The target was an HTH cro/C1-type domain-containing protein: MKNRVKEFRIEYGITQQELADKVSVSSRTIISLEKQKYNPSVLLAYKIASVFNLSIEETFIFDEDDK

The starting nanobody, numbered sequentially rather than by an antibody scheme, was: QVQLQESGGGLVAAGGSLRLSCAASGNVSSIYVRGWYRQAPGKERELVASIFRRGGTKYADSVKGRFTISRDNAKNTVYLAMASLKPEDTAVYYCAAIVNVDDVDDQNLAEAYDYWGQGTQVTVSS

Predicted starting complex, target first:
Amino acid sequence: MKNRVKEFRIEYGITQQELADKVSVSSRTIISLEKQKYNPSVLLAYKIASVFNLSIEETFIFDEDDK
Amino acid sequence: QVQLQESGGGLVAAGGSLRLSCAASGNVSSIYVRGWYRQAPGKERELVASIFRRGGTKYADSVKGRFTISRDNAKNTVYLAMASLKPEDTAVYYCAAIVNVDDVDDQNLAEAYDYWGQGTQVTVSS
């Protein structure tokens, strides 16, 4: 699943570990998500988007392969 | 295509203050992070401060509490205010920018900077 998590995280100047702490996961989970090697649960996606004050759809990119 | 130009370097006595400026031109809307390096003779370059697009800042431990990075978006200019200067702060100071977010590595932010200025000398006399 494509996403803009790294872009927004860097705009805010927070590390992968800092984001992981904010949404109660390991930094390994954030690293895997940014490399598009992990599809988050709906709850995790919502928590991440909320850190950036964005919607899930603004943070995560859905295409035909995700339908 | 970003161009960076430093100014404000010079000679200052220990304990003194100095403010460096870095004007950016070209495709400045593409910049994610701006920062300051320094390199003393015979030493490796060191990333001393960064300012992120949303205003967050990070500092090297060696300058925390003494240096402040700030910006003026209207002038596309980033500043490094240096206070309580020490002889070991003597170096060429470079401003720098990251335009490619994919190159950013939290473990090695210093290696992600794509563009540098030409440098300005800061000399702190004892």

Nothing was tested at the bench, so every structure and every effect on binding described here is a model's prediction.

The first mutant, R54N in CDR2, ranked lower than the starting design. The binder's R54 had made a backbone-to-backbone hydrogen bond and a salt bridge with the target's E11, and had rested against both E11 and Y12. With asparagine there, the complex could not be modelled reliably. A short, neutral side chain probably gave up too much reach and charge beside this acidic stretch of helix. The starting design remained the template, the best design so far and the one on which the next mutant was built.

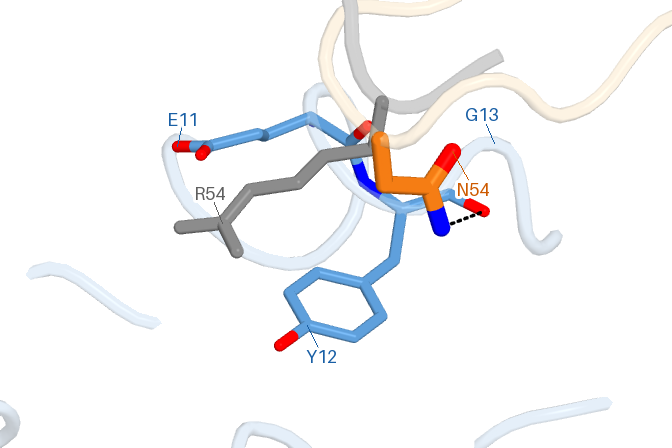
R54N beside the target's E11, Y12 and G13, with the old side chain in gray, the new one in orange and target residues in blue. Here and below, any dashes link polar atoms that lie close in one sampled model; only those that persist from model to model count as bonds in the text.

With V101Y in CDR3, predicted affinity rose. Valine had sat against the target's K6, E7 and I10, and tyrosine met the same residues, where its broad ring could plausibly cover more of the isoleucine and of the carbon stems of the charged side chains. Elsewhere, the binder's D102 gained a salt bridge to the target's K6, while its R54 lost the one to E11, although both bridges came and went in later models. This mutant became the template.

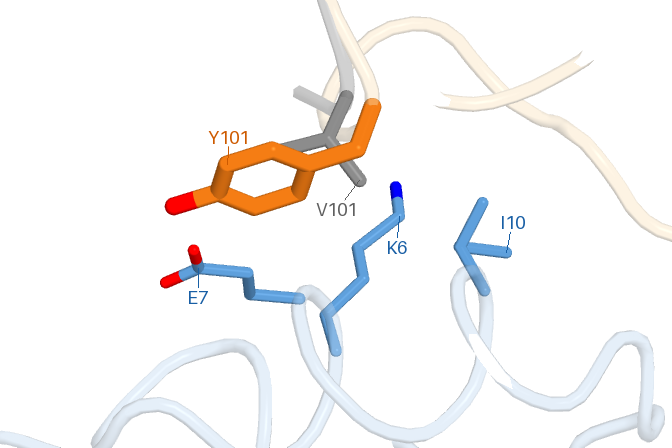
V101Y with the target's K6, E7 and I10.

G56V, in CDR2, was computed to be favorable. The glycine had only grazed the target's Y12, whereas valine settled against both Y12 and the loop residue G13. The binder's K58 also gained a hydrogen bond to the backbone of that target glycine. A compact hydrophobic side chain seems to have filled unused space at the end of the target's helix, and V56 was carried forward.

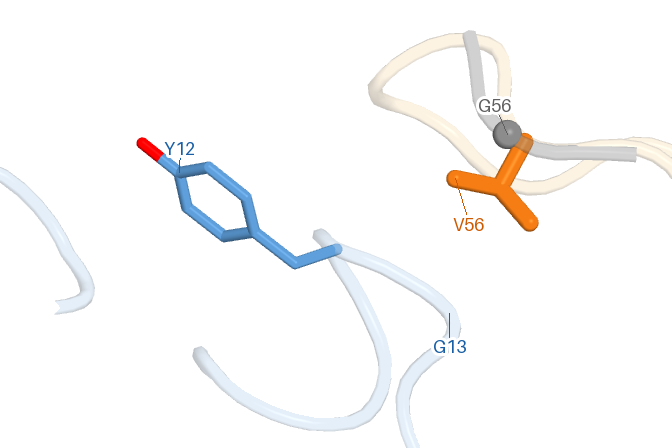
G56V with the target's Y12 and G13.

Y101V, which restored the original CDR3 residue, was expected to hurt. Valine still reached the target's K6, E7 and I10, so the difference presumably lay in how fully it covered them. The preference for tyrosine thus held with V56 present too, and the template kept Y101.

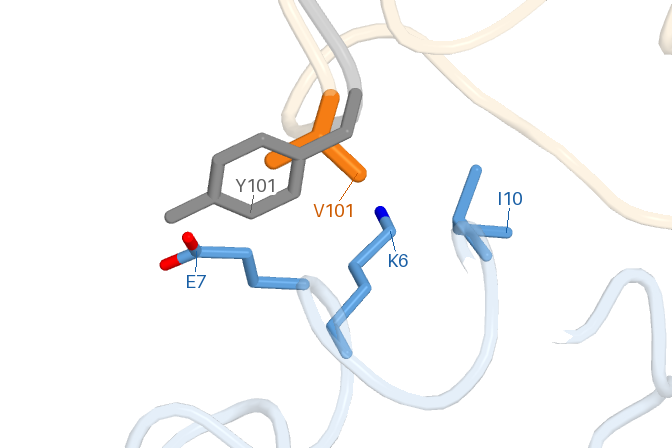
Y101V against the target's K6, E7 and I10.

Combining Y101H and D106Y in CDR3 made predicted affinity fall sharply. In the template, Y101 lay over the target's K6, E7 and I10, while D106 formed a salt bridge with the target's R9, touched T15 and hydrogen-bonded to the backbone of Q16. The mutant had no dependable binding geometry. Histidine offers a smaller, more polar ring, and tyrosine cannot replace a carboxylate opposite an arginine. Either change could have been responsible, and neither was kept.

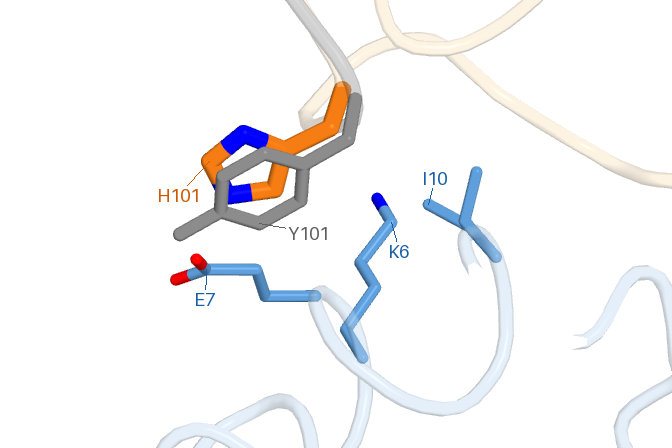
Y101H with the target's K6, E7 and I10.

The CDR2 mutation R53L left the ranking essentially unchanged. Arginine had leaned on the target's E11 and formed a salt bridge with it; leucine preserved the side-chain contact without the charge. This suggested that the ion pair added little, or that leucine's nonpolar surface made up for it. The template retained R53.

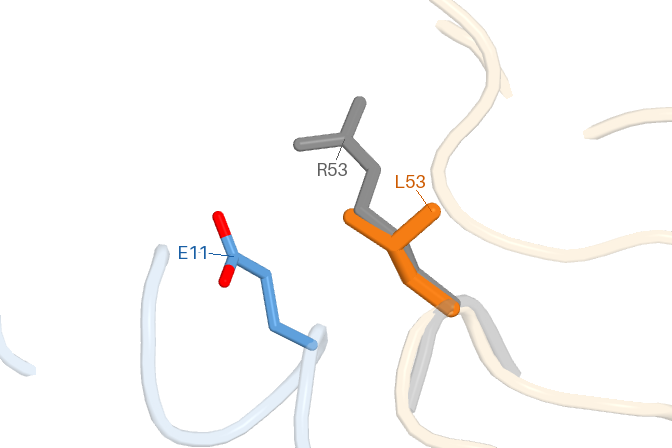
R53L next to the target's E11.

For D102N in CDR3, predicted affinity stayed about level. Asparagine gave up the aspartate's salt bridge with the target's K6 but kept the backbone hydrogen bond to that residue. The main chain therefore appeared to matter more here than the charge, and D102 stayed in place.

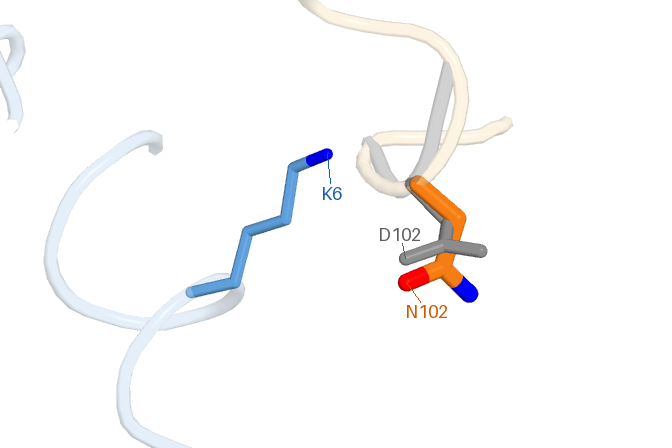
D102N next to the target's K6.

The CDR2 pair R53D and R54Y ranked far below the template. Both arginines had been in contact with the target's E11 and salt-bridged to it, and R54 had also supplied a backbone hydrogen bond to E11 and contact with Y12. No trustworthy complex emerged for the mutant. Removing the positive charges and placing an aspartate near the target's glutamate may have turned attraction into repulsion, though a poor fit of the tyrosine was also possible. Both mutations were dropped.

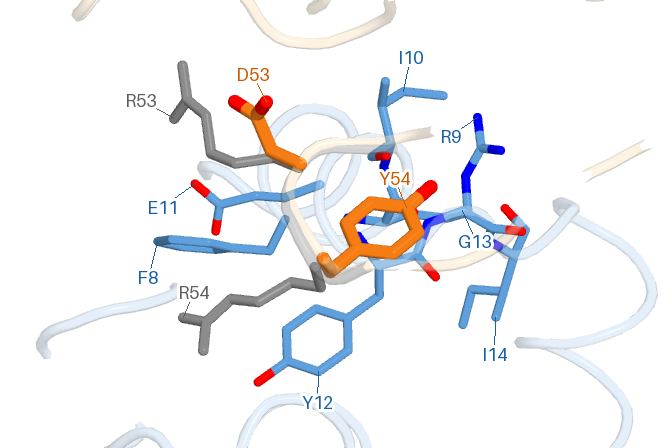
R53D and R54Y, laid onto the template's pose, with the target's F8 through I14.

K58A in CDR2, together with D106H in CDR3, was computed to be strongly unfavorable. The binder's K58 had hydrogen-bonded to the backbone of the target's G13, and its D106 had engaged the target's R9, T15 and Q16. How the mutant would dock was left uncertain. Alanine has no side-chain donor, and histidine lacks the negative charge that suits R9. Both mutants that replaced D106 fared badly, which hinted at its importance, but each also carried another mutation. The template was unchanged.

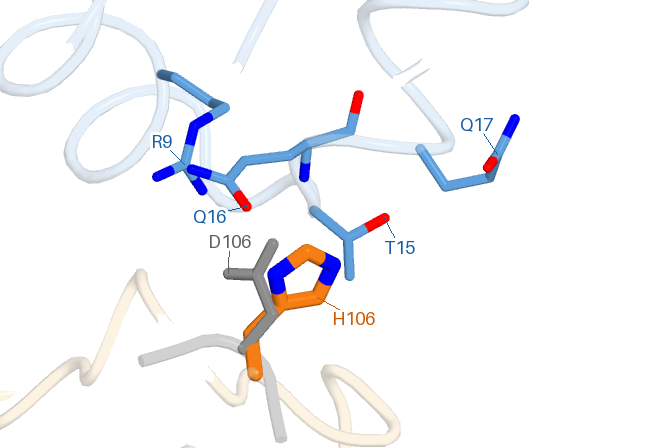
D106H with the target's R9, T15, Q16 and Q17.

R54K in CDR2 and L109M in CDR3 were together expected to help. Lysine kept the backbone hydrogen bond to the target's E11 and the contacts with E11 and Y12, though not the arginine's salt bridge. The binder's R53 gained its own backbone hydrogen bond to E11, while its V56 lost touch with the target's G13. Binder position 109 had no lasting contact with the target as either leucine or methionine. Set beside the asparagine result, this suggested that a long, basic side chain suited position 54 even without a direct ion pair. The gain could not be assigned to either mutation alone, and both entered the template.

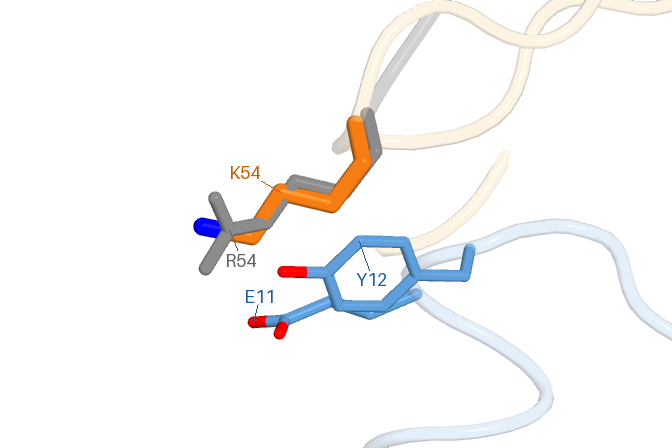
R54K with the target's E11 and Y12.

Predicted affinity dropped steeply with R53P in CDR2 and D102P in CDR3. The binder's R53 had held the target's E11 through a backbone hydrogen bond, a salt bridge and side-chain contact, and its D102 had made a backbone hydrogen bond to the target's K6. The mutant could not be placed on the target with any certainty. Both positions had tolerated other side chains, but proline removes the backbone NH and restricts loop shape, so a main-chain disturbance at one or both was a likely cause. Neither proline was adopted.

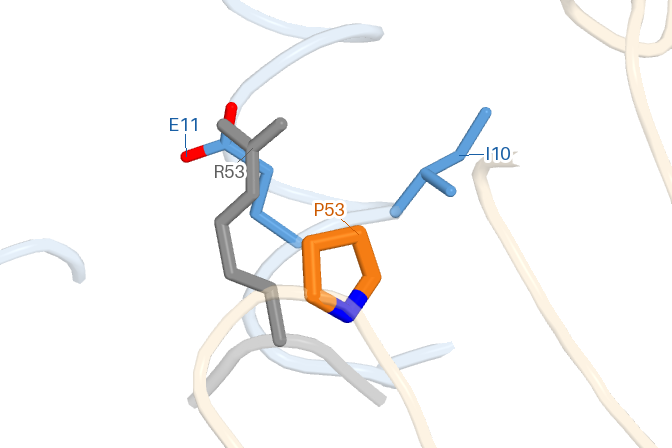
R53P near the target's I10 and E11.

V33P, in CDR1, ranked much lower. The valine had only brushed the target's I10, yet the proline mutant yielded no reliable complex. So slight a contact did not explain the loss; proline may instead have distorted the backbone that positions the binder's neighboring Y32. The template kept its valine.

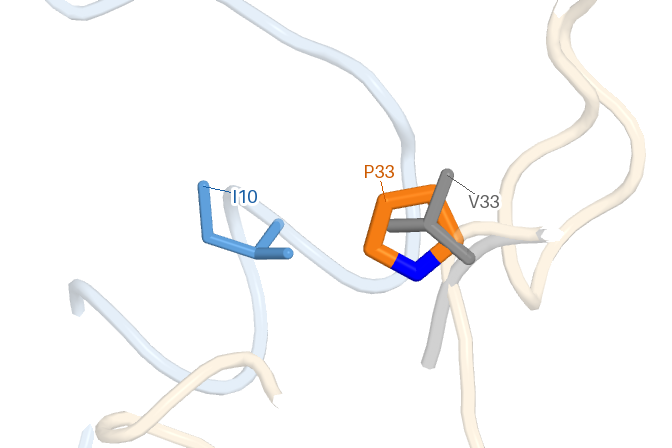
V33P, laid onto the template's pose, near the target's I10.

Also in CDR1, Y32H was expected to hurt considerably. Tyrosine had lain against the target's E7 and E11 and hydrogen-bonded to E7. Histidine still touched both glutamates, but its hydrogen bond went to E11 instead. The shorter side chain perhaps could not bond to E7 as the tyrosine hydroxyl had, and the new bond apparently did not compensate. Y32 was retained.

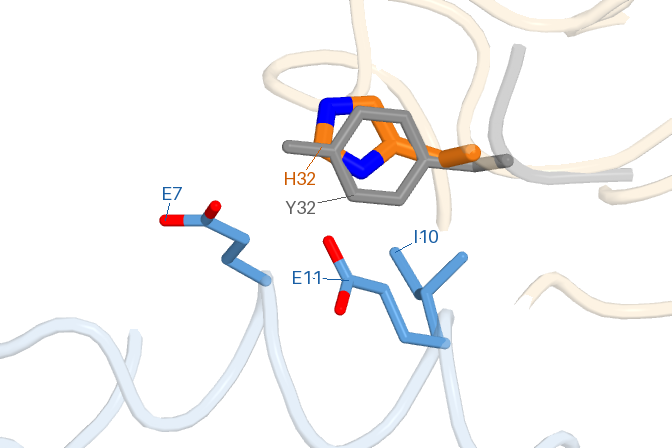
Y32H with the target's E7, I10 and E11.

Y101F in CDR3 was computed to be roughly neutral. Phenylalanine covered the target's K6, E7 and I10 just as tyrosine had. Since valine had done worse at this position, the benefit seemed to come from the large aromatic ring rather than the hydroxyl. The template stayed with tyrosine.

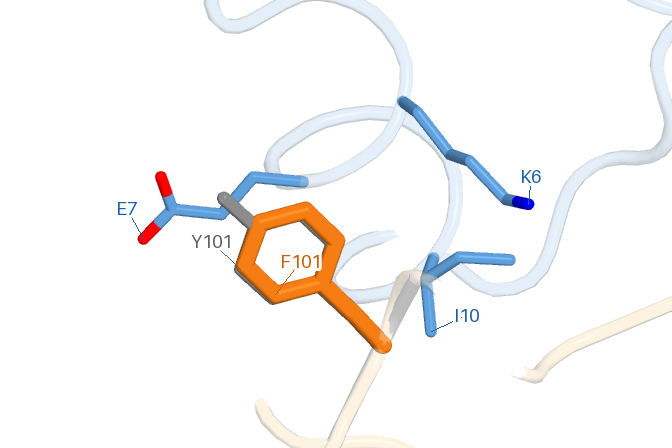
Y101F against the target's K6, E7 and I10.

When V33W in CDR1 was paired with V104E in CDR3, predicted affinity fell a long way. The binder's V33 had made only marginal contact with the target's I10, while its V104 had nestled against I10 and formed a backbone hydrogen bond to K6. The mutant's placement was too uncertain to interpret. Tryptophan may have been too bulky, or glutamate may have brought a charge onto a hydrophobic patch, and the two effects could not be separated. Both valines were kept.

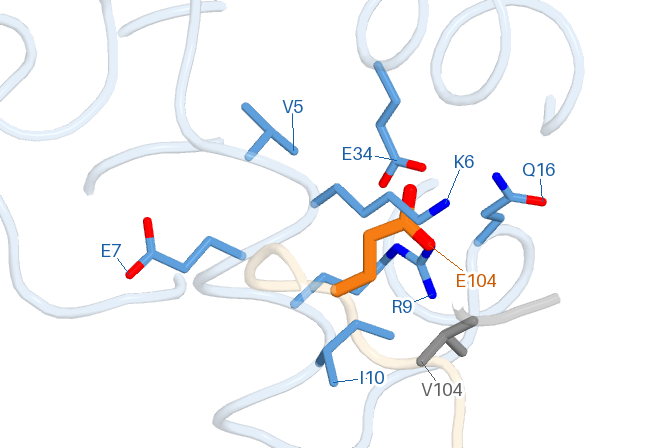
V104E, laid onto the template's pose, with the target's V5, K6, E7, R9, I10, Q16 and E34.

D102Y in CDR3 ranked about even with the template. Tyrosine maintained the backbone hydrogen bond to the target's K6, as asparagine had. That such different side chains were tolerated supported the view that this position worked mainly through its backbone. The mutation was not taken up.

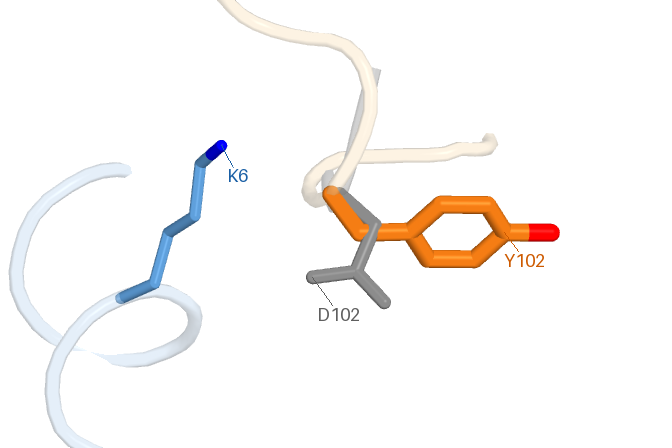
D102Y next to the target's K6.

The CDR3 mutations V99T and E111A together ranked higher. Neither position made a persistent contact with the target before or after, so the contacts did not account for the gain. Loop shape may have changed, or removing a negative charge may have eased the approach to the target's glutamates, but neither mutation was tried alone. Both were carried forward.

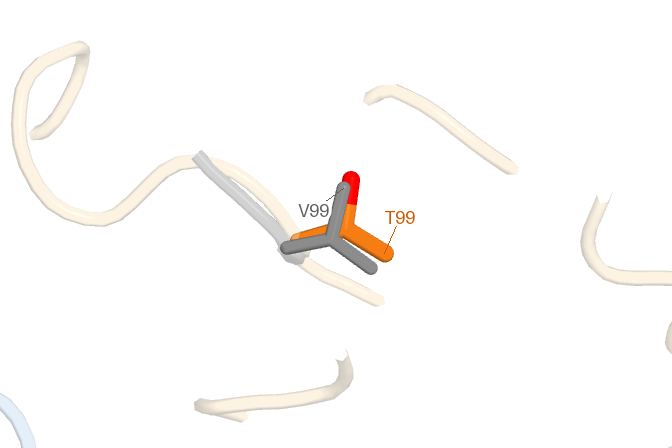
V99T, with no target residue close enough to be drawn.

That mutant was the best design overall. It carried R54K, G56V, V99T, V101Y, L109M and E111A, ranked far above the starting nanobody and had a confidently predicted interface.

Its sequence was: QVQLQESGGGLVAAGGSLRLSCAASGNVSSIYVRGWYRQAPGKERELVASIFRKGVTKYADSVKGRFTISRDNAKNTVYLAMASLKPEDTAVYYCAAITNYDDVDDQNMAAAYDYWGQGTQVTVSS

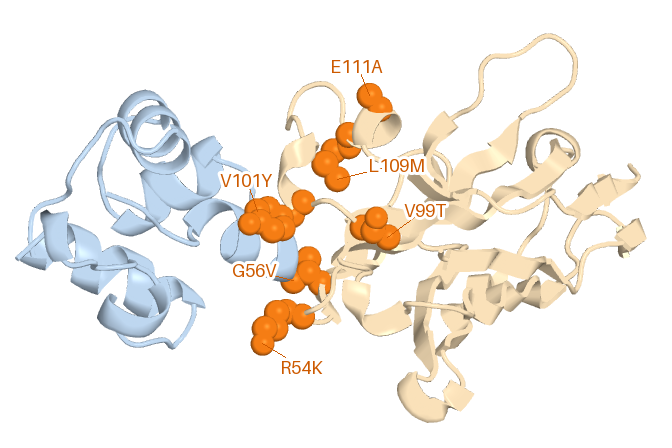
The final complex, with the target in pale blue, the binder in pale orange and the side chains that differ from the start as orange spheres.

The predictions favored a binder that covered the target's helical face from K6 to Y12 and reached along the following loop to Q16. The clearest preferences were a large aromatic at binder position 101, either tyrosine or phenylalanine, over the target's K6, E7 and I10; tyrosine at 32, hydrogen-bonded to the target's E7; and valine rather than glycine at 56, against the target's Y12. At 54 they favored a long, basic side chain beside the target's E11 and Y12. The binder's D106 opposite the target's R9, V104 against I10 and K58 at the G13 backbone also looked worth keeping, although they were only ever changed alongside other mutations. The binder's F52 touched the target's G13 and was never varied.

Binder positions 53 and 102 allowed more freedom: their salt bridges appeared dispensable, and their backbone hydrogen bonds to the target's E11 and K6 may have mattered more. The predictions argued against asparagine at binder position 54, histidine at 32 and proline at 33. With less certainty, since the evidence came from paired mutations, they also disfavored proline at 53 or 102, tryptophan at 33, an acidic residue facing the target's E11 or I10, and loss of the carboxylate at 106.